The starting design is an 89-residue minibinder that meets its target, a DUF4258 domain-containing protein from Bacillaceae, in two main places. Its N-terminal loop runs alongside a target strand, and its third helix lies across a largely hydrophobic patch. The structures here are computed, and every verdict on binding comes from a predicted score for the interface rather than a measurement.

The target sequence: MKILQEIKKVLMGGNGYFVIGHHVKKRLLDRGYVKGDIIGVIYNGNVVEVQYDQTFKTLKYVIAGSDLDGHPMVIVVARLPQHVFKVVTVMPPLDKNRFDRCI

The starting binder: DEDDEVLENPSWIRKTALRYPKKIGKGFKKVRKEIKKLSKKERKNLKENIPHFRKFFRYILRKSKSPEERRLARTVLKLLDFAEKVLNQ

Backbone model:
Amino acid sequence: MKILQEIKKVLMGGNGYFVIGHHVKKRLLDRGYVKGDIIGVIYNGNVVEVQYDQTFKTLKYVIAGSDLDGHPMVIVVARLPQHVFKVVTVMPPLDKNRFDRCI
Amino acid sequence: DEDDEVLENPSWIRKTALRYPKKIGKGFKKVRKEIKKLSKKERKNLKENIPHFRKFFRYILRKSKSPEERRLARTVLKLLDFAEKVLNQ
């Protein structure tokens, strides 16, 4: 809950910014999403899982919400220093098996 | 890491909207000044991201129950339209 408020502050005018990995950019195109849909999920979504990523030594936050057109969407956001948040995964919410196995 | 794209959250546009909610002329002047500071790459990135933030703030106008968020969205949308005009010169 508190991390979601921090993420929303960056979106709504706080310090910091979002980074979209190159692979996520390709997945957006392949799945018919646009970058604006990520913004929508951050605004309207909820954290449904917190993961520790051993490779990057950081916490990842799974946020489930709706894209800007109202369709279900899930993103995974890693917290980086200085209020930077990297979107590392984008997926439809019904593919929970793929989602749960990203640990 | 590789060619990671910054989703440039134009925080200075939103901060400008918060600072000058009723003095839009000062807001326009600030936006023009900030765009002059941007590199060629930063201007391209801002131009590419404006439509995504426009869609988001229009969504805020439709869905937000907060009058404060809706007021911010209206001002930001005006500033984004102006910024796009400046970037397209």
């Amino acid at each position: 809950m508190k991390i979601l408020q921090e993420i929303k502050k960056v979106l709504m005018g706080g310090n910091g910014y979002f980074v979209i990995g190159h692979h996520v950019k390709k997945r957006l195109l392949d799945r018919g999403y646009v970058k604006g849909d990520i913004i929508g999920v951050i605004y309207n979504g909820n954290v449904v899982e917190v993961q520790y990523d051993q490779t990057f030594k950081t916490l990842k936050y799974v946020i489930a919400g709706s894209d800007l057109d109202g369709h279900p969407m899930v993103i995974v956001v890693a917290r980086l220093p200085q209020h930077v948040f990297k979107v590392v995964t984008v997926m439809p919410p019904l593919d929970k098996n793929r989602f749960d196995r990203c640990i | 890491d590789e060619d990671d794209e910054v989703l440039e959250n134009p925080s200075w546009i939103r901060k400008t909207a918060l600072r000058y909610p009723k003095k839009i002329g000062k807001g326009f002047k600030k936006v023009r000044k900030e765009i002059k500071k941007l590199s060629k790459k930063e201007r391209k990135n801002l131009k590419e991201n404006i439509p995504h933030f426009r869609k988001f703030f229009r969504y805020i106008l439709r869905k937000s129950k907060s009058p404060e968020e809706r007021r911010l969205a209206r001002t930001v949308l005006k500033l984004l339209d102006f910024a796009e005009k400046v970037l397209n010169q």

In the loop, binder E5 and L7 make backbone hydrogen bonds with target I20 and F18. On helix 3, binder H52, F53, F56, Y59 and I60 cover a surface that includes target M12, K35, I39, Y43 and L68. Each step mutates the parent sequence, meaning the best design so far, and is judged against it.

What does R14H do in the binder's first helix? It leaves predicted binding about level, and the parent sequence stays. The arginine hydrogen-bonds to the backbone of target V10, L11 and M12, while the histidine bonds to that of M12 and G13. Both rest against target M12 and G13, so the shorter ring seems an adequate substitute.

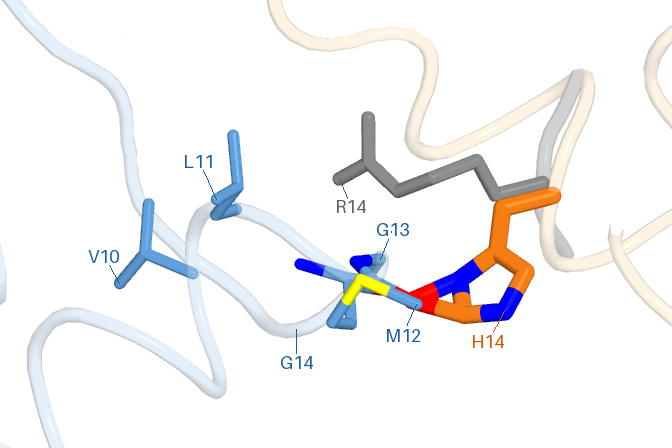
R14H beside target V10 to G14, with the old side chain in gray, the new one in orange and target residues in blue. Each close-up shows one of several predicted models, with close polar atoms joined by dashes; the text follows the consensus of the predictions, so the two can differ.

How does D4N, which removes a charge from the N-terminal loop, fare? The score hardly moves, and the mutation is not kept. The aspartate lies against target V19 and forms a salt bridge with K86, whereas the asparagine only grazes that area. This ion pair apparently contributes little.

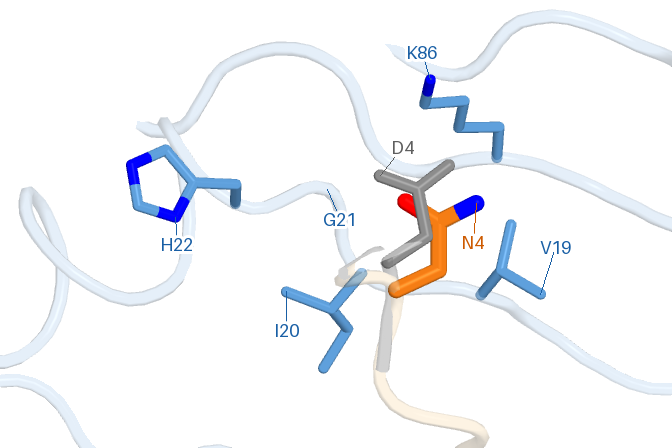
D4N near target V19, H22 and K86.

What about E5D in the loop together with F56E on helix 3? The pair is a predicted loss. In the parent sequence, E5 forms salt bridges with target K25 and K35, and F56 sits among target L11, M12, I39, Y43 and L68. The mutant cannot be placed reliably, so its contacts are unknown. A shorter acid may reach the lysines poorly, and a charge is costly to bury, but neither mutation can be singled out.

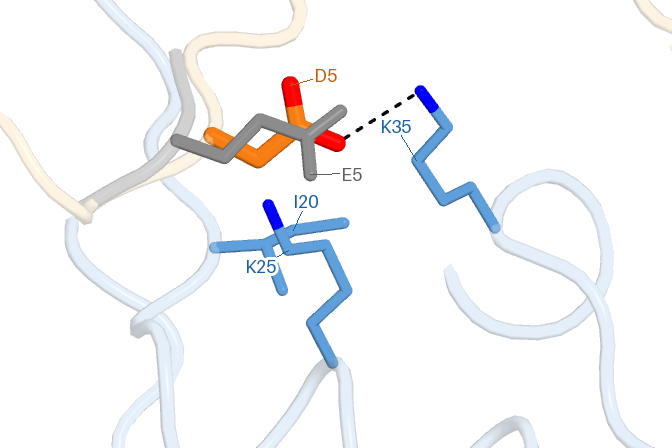
E5D with target I20, K25 and K35.

What happens when helix 3 takes both F53N and F56Y? Predicted affinity falls. Both phenylalanines touch target I39 in the parent sequence, and the mutant's position on the target is too uncertain to interpret. Each mutation brings a polar group to a greasy surface, a plausible cost, though their separate effects are unknown.

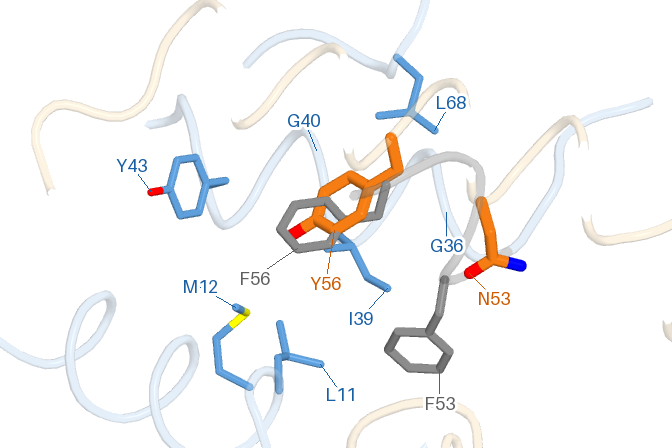
F53N and F56Y with target residues including L11, M12, I39, Y43 and L68.

Does E8S in the N-terminal loop make a difference? It is predicted to boost binding and joins the parent sequence. The glutamate has no stable partner, and the serine only brushes target G16 and Y17. Elsewhere, binder N9 gains contact with target G13 and binder F57 with target M12, while binder L7 stops packing against target F18. A small, neutral residue may let the loop settle differently, since its own contacts explain little.

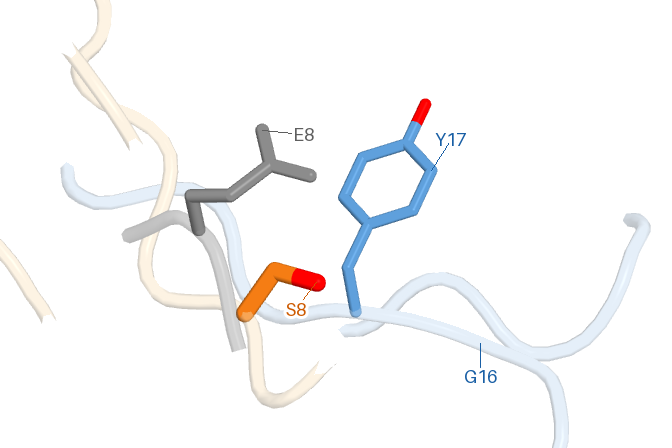
E8S next to target G16 and Y17.

What comes of R14K, which keeps the positive charge on helix 1? The prediction is essentially unchanged, so the arginine stays. In this parent sequence R14 simply leans on target G13, and lysine does the same. Arginine's guanidinium group appears to be dispensable here.

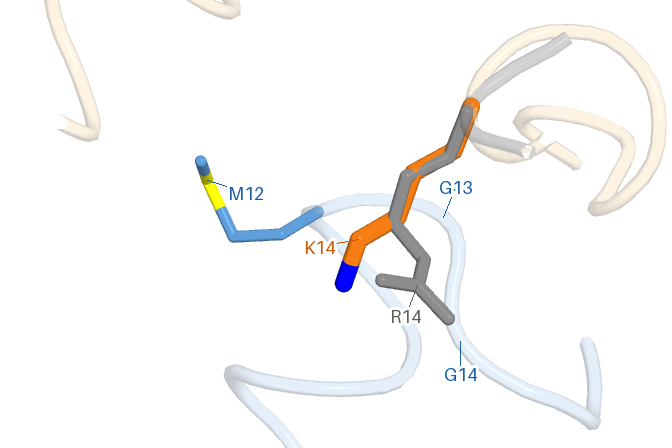
R14K beside target M12, G13 and G14.

How do H52D and Y59H, both on helix 3, work out? Together they are expected to hurt. H52 lies against target V34, K35 and G36, while the aspartate scarcely reaches the latter two. Histidine at binder position 59 keeps the tyrosine's contacts with target Y43 and L68 but lacks its hydrogen bond to N44. Either loss could matter, and placing an acid near target K35 evidently does not compensate.

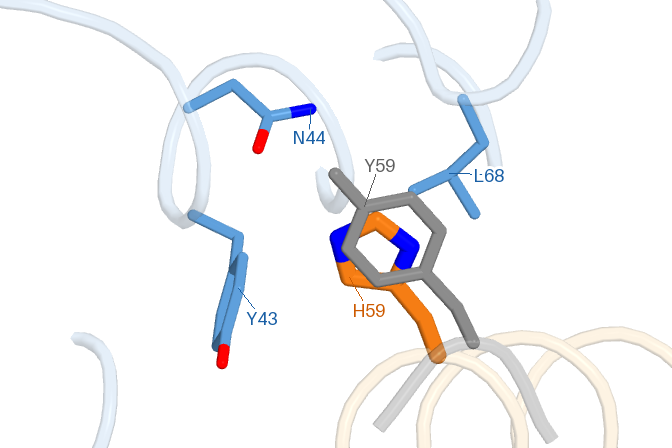
Y59H with target Y43, N44 and L68.

What if E69D shortens an acidic side chain on helix 4? The result is about even by the score, and the parent sequence keeps its glutamate. Both acids touch target M12, which suggests that the difference of one methylene group matters little.

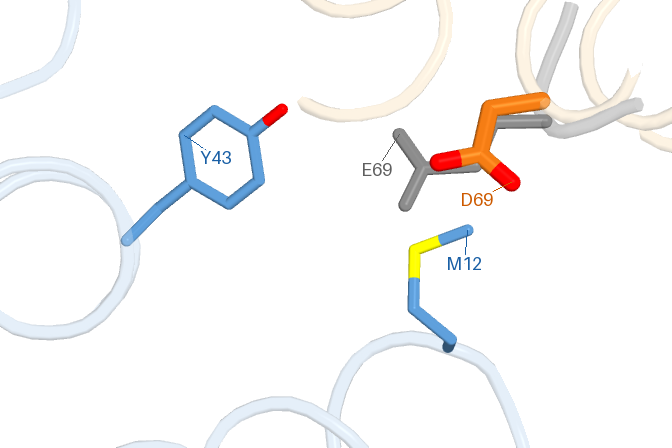
Binder mutation E69D near target M12 and Y43.

And E69V at the same position? This one is predicted to diminish binding. The valine loses the contact with target M12 and finds no lasting replacement. The binder's loop also shifts, with N9 moving from target G13 to M12. Since aspartate is tolerated, the trouble may lie in valine's branched shape or lack of charge more than in its length.

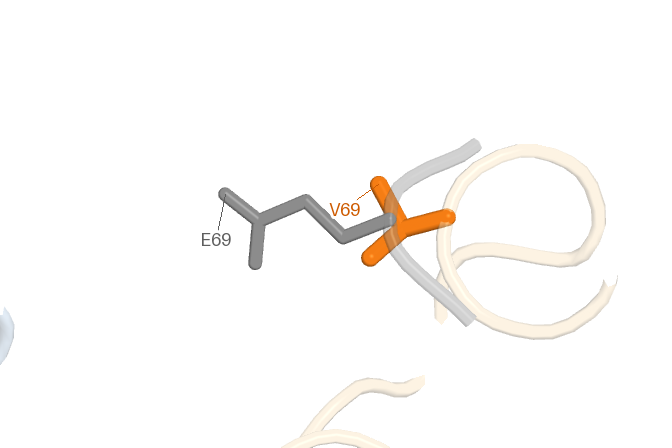
E69V, with the old binder laid onto the new pose and no target residue close enough to be drawn.

What follows when F56I replaces a ring on helix 3 with a branched side chain? The design is inferior by the score. Phenylalanine spans target L11, M12, I39, Y43 and L68, but isoleucine retains only I39. Hydrophobicity alone seems insufficient, as this patch appears to need the reach and broad face of the ring.

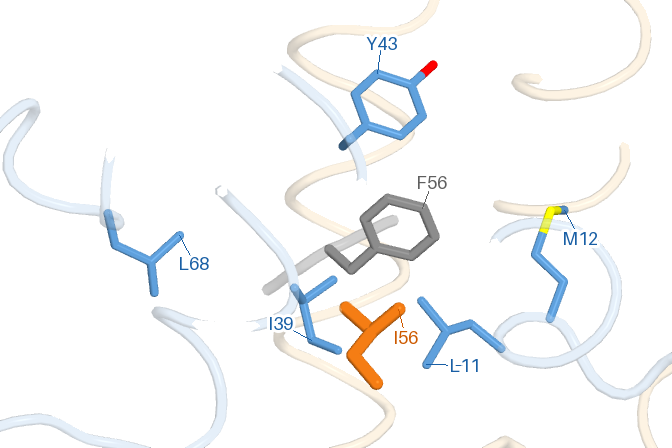
F56I among target L11, M12, I39, Y43 and L68.

How does N9L in the loop do alongside V76L on helix 4? This step is a predicted gain, and both mutations are carried forward. N9 hydrogen-bonds to the backbone of target L11 and rests on G13, whereas L9 only skims G13. V76 has no consistent contact, and L76 just reaches target M12. Binder R14 and I60 also gain contact with that methionine, so better burial of it may be the benefit, but the credit belongs to the pair.

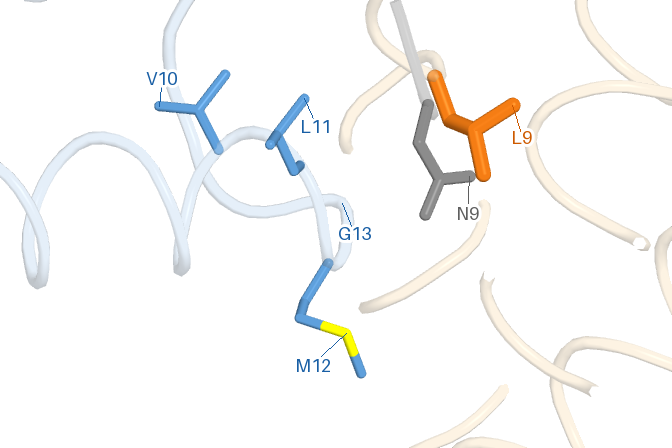
N9L beside target V10, L11, M12 and G13.

What is the effect of F53I on helix 3? Predicted affinity falls, and the mutation is dropped. The phenylalanine presses against target L11 and I39, while the isoleucine has no lasting hold on the target. Hydrogen bonds from binder Y59 to target N44 and from binder E69 to target Y43 also disappear, hinting that the ring helps seat the helices.

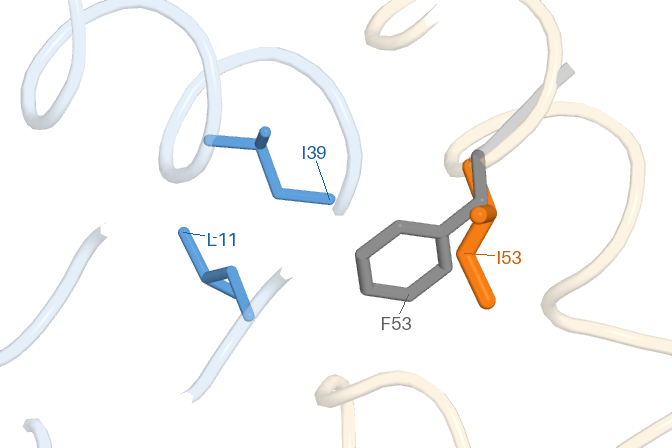
F53I with target L11 and I39.

What does V6K, a new positive charge in the loop, bring? It brings a predicted loss. The valine lightly touches target Y17, F18, V19 and K35, and the lysine settles against Y17. Meanwhile binder D3 loses target H22, and binder L7 trades its contact with target F18 for I38. The charge may be unwelcome in a loop that runs near target lysines.

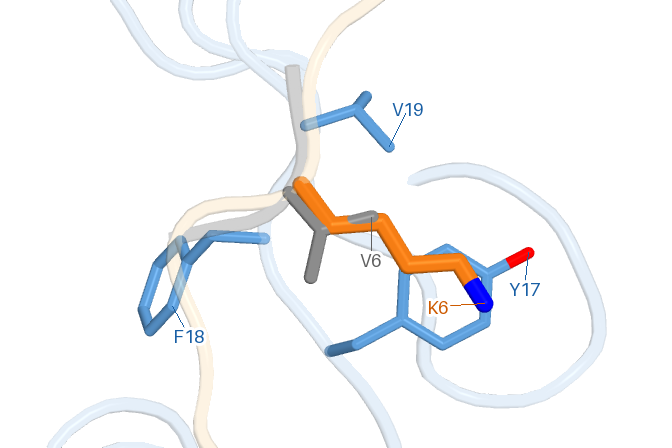
V6K alongside target Y17, F18 and V19.

How does helix 3 respond to F56P? The predicted loss is large. Proline touches target G36, I39 and L68 but gives up the ring's contacts with L11, M12 and Y43. Further along the helix, binder E48 and N49 lose their salt bridge and hydrogen bond to target K35. Proline lacks the backbone NH that a helix uses for hydrogen bonding, so distortion probably adds to the cost of removing the ring.

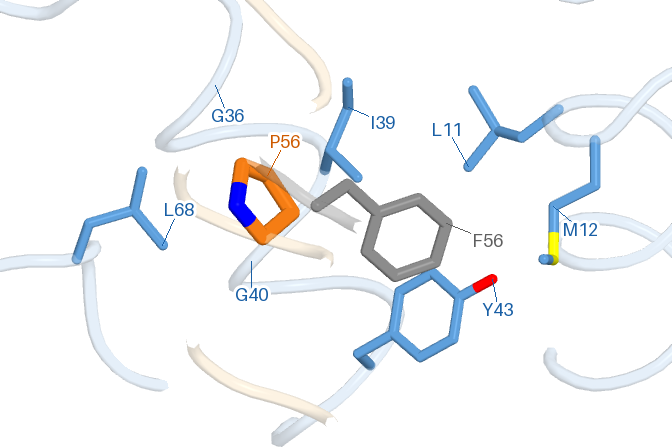
F56P with target residues including M12, G36, I39, Y43 and L68.

What about S8L, which adds bulk to the loop? It is expected to hurt, so the serine remains. In the current parent sequence, S8 hydrogen-bonds to the backbone of target F18. Leucine exchanges that bond for packing against target Y17, and binder F53 loses touch with target L11. A small polar residue seems to fit this strand edge better than either leucine or the original glutamate.

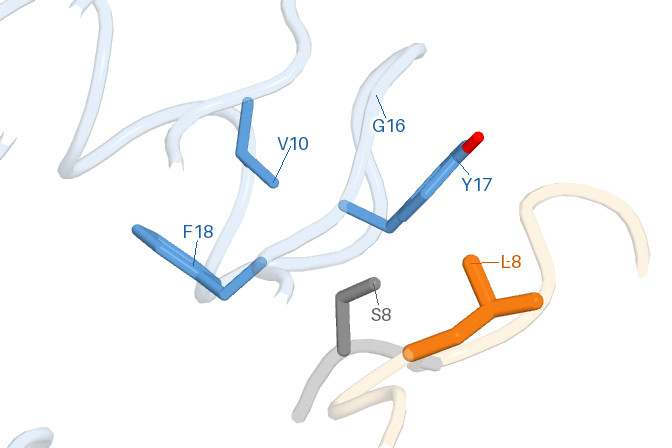
S8L near target V10, G16, Y17 and F18.

Where does R14P in helix 1 leave the design? Predicted binding is much the same, and the parent sequence stands. Proline keeps the contact with target G13 and loses the one with M12. With histidine and lysine also making no real difference, this position appears to ask little of its side chain.

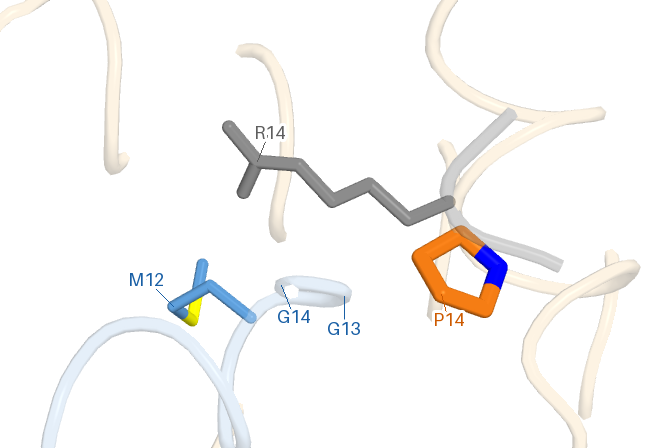
R14P beside target M12, G13 and G14.

What does the small, polar side chain of F53T do on helix 3? It is predicted to diminish binding. Threonine gives up the ring's contacts with target L11 and I39 and forms no dependable ones of its own. Binder L7 also loses target I39, and binder H52 loses target V34. Like isoleucine, threonine branches close to the backbone and probably cannot fill the space the ring occupies.

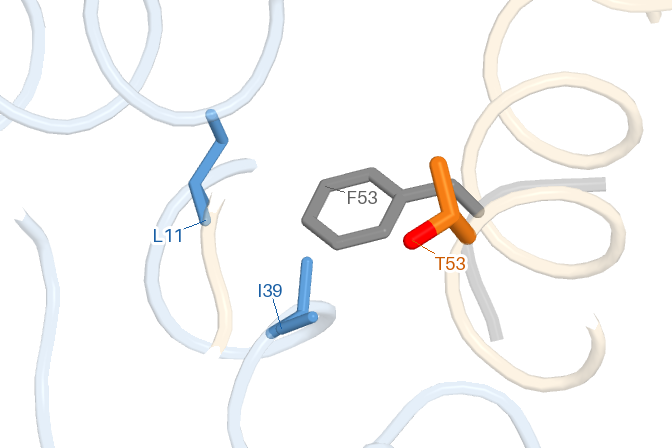
F53T with target L11 and I39.

What happens with I60M, a swap between hydrophobic residues on helix 3? Predicted affinity rises, making this the new parent sequence. The isoleucine touches target M12 and Y43 and the methionine only Y43, so the local contacts do not explain the gain. In the loop, however, binder L7 picks up target L11 and I38, and binder S8 also reaches L11. The flexible, unbranched methionine may allow the whole binder to sit more comfortably.

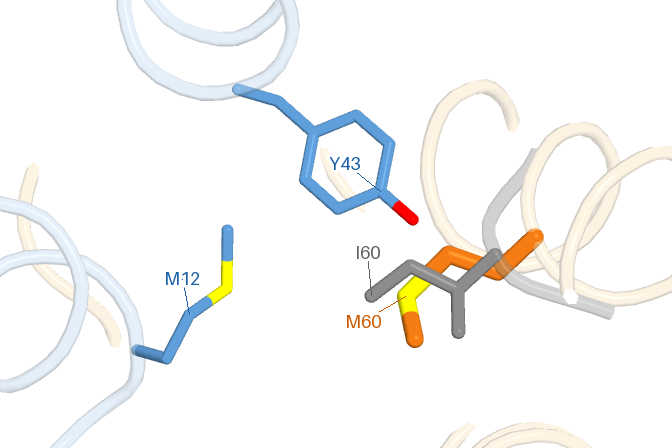
I60M near target M12 and Y43.

How does F53I fare now that binder M60 is in place? It is far inferior by the score, and the phenylalanine stays. Here the ring lies against target M12 and I39, and isoleucine again finds no stable partner. Binder L7 loses its new contacts with target L11 and I38, and binder F56 loses target M12. The penalty may be larger this time because the improved fit itself depends on the ring.

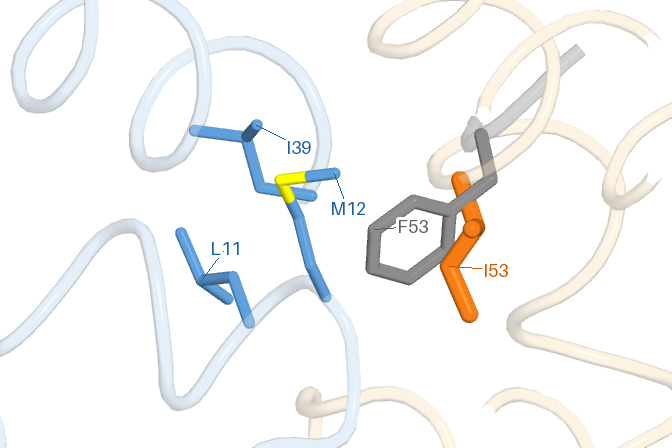
F53I with target L11, M12 and I39.

The best design overall carries E8S, N9L, I60M and V76L, which together amount to a large predicted gain over the start, and its interface is modelled with confidence.

The final binder: DEDDEVLSLPSWIRKTALRYPKKIGKGFKKVRKEIKKLSKKERKNLKENIPHFRKFFRYMLRKSKSPEERRLARTLLKLLDFAEKVLNQ

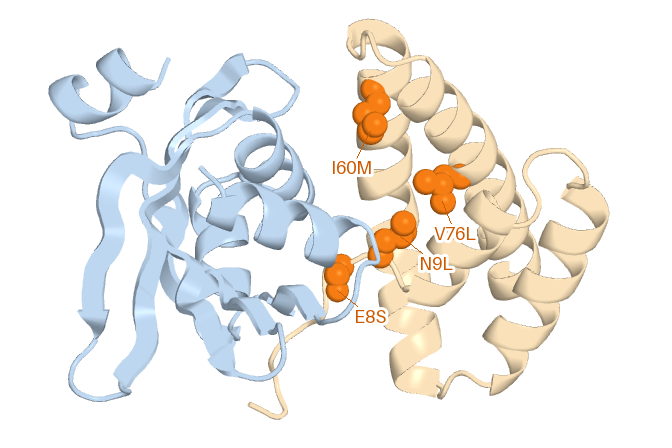
The whole final complex, with the target in pale blue, the binder in pale orange and the side chains that differ from the start as orange spheres.

For this target, the predictions most clearly favor phenylalanine at binder positions 53 and 56, where the two rings cover the hydrophobic patch of target M12, I39, Y43 and L68. Every design that replaces either one scores worse, even when the substitute is hydrophobic. Beside them, methionine is preferred to isoleucine at binder position 60, against target Y43. Binder H52 and Y59 look worth keeping at the edges of the patch, and leucines at binder positions 9 and 76 are favored near target M12, though in both cases the evidence applies only to the pair.

Along the target strand, the predictions favor a loop that pairs its backbone with target F18 and I20, with a small polar residue such as serine at binder position 8. In the final model, binder L7 nestles among hydrophobic target residues, while binder E5 and E48 supply negative charge for target K35, although none of these three is tested alone. Binder position 14 is permissive, position 4 can do without its charge, and position 69 accepts either acid. The changes to avoid are lysine at binder position 6, bulk at 8, valine at 69 and, above all, a smaller side chain or a helix-breaking proline in place of the two central rings.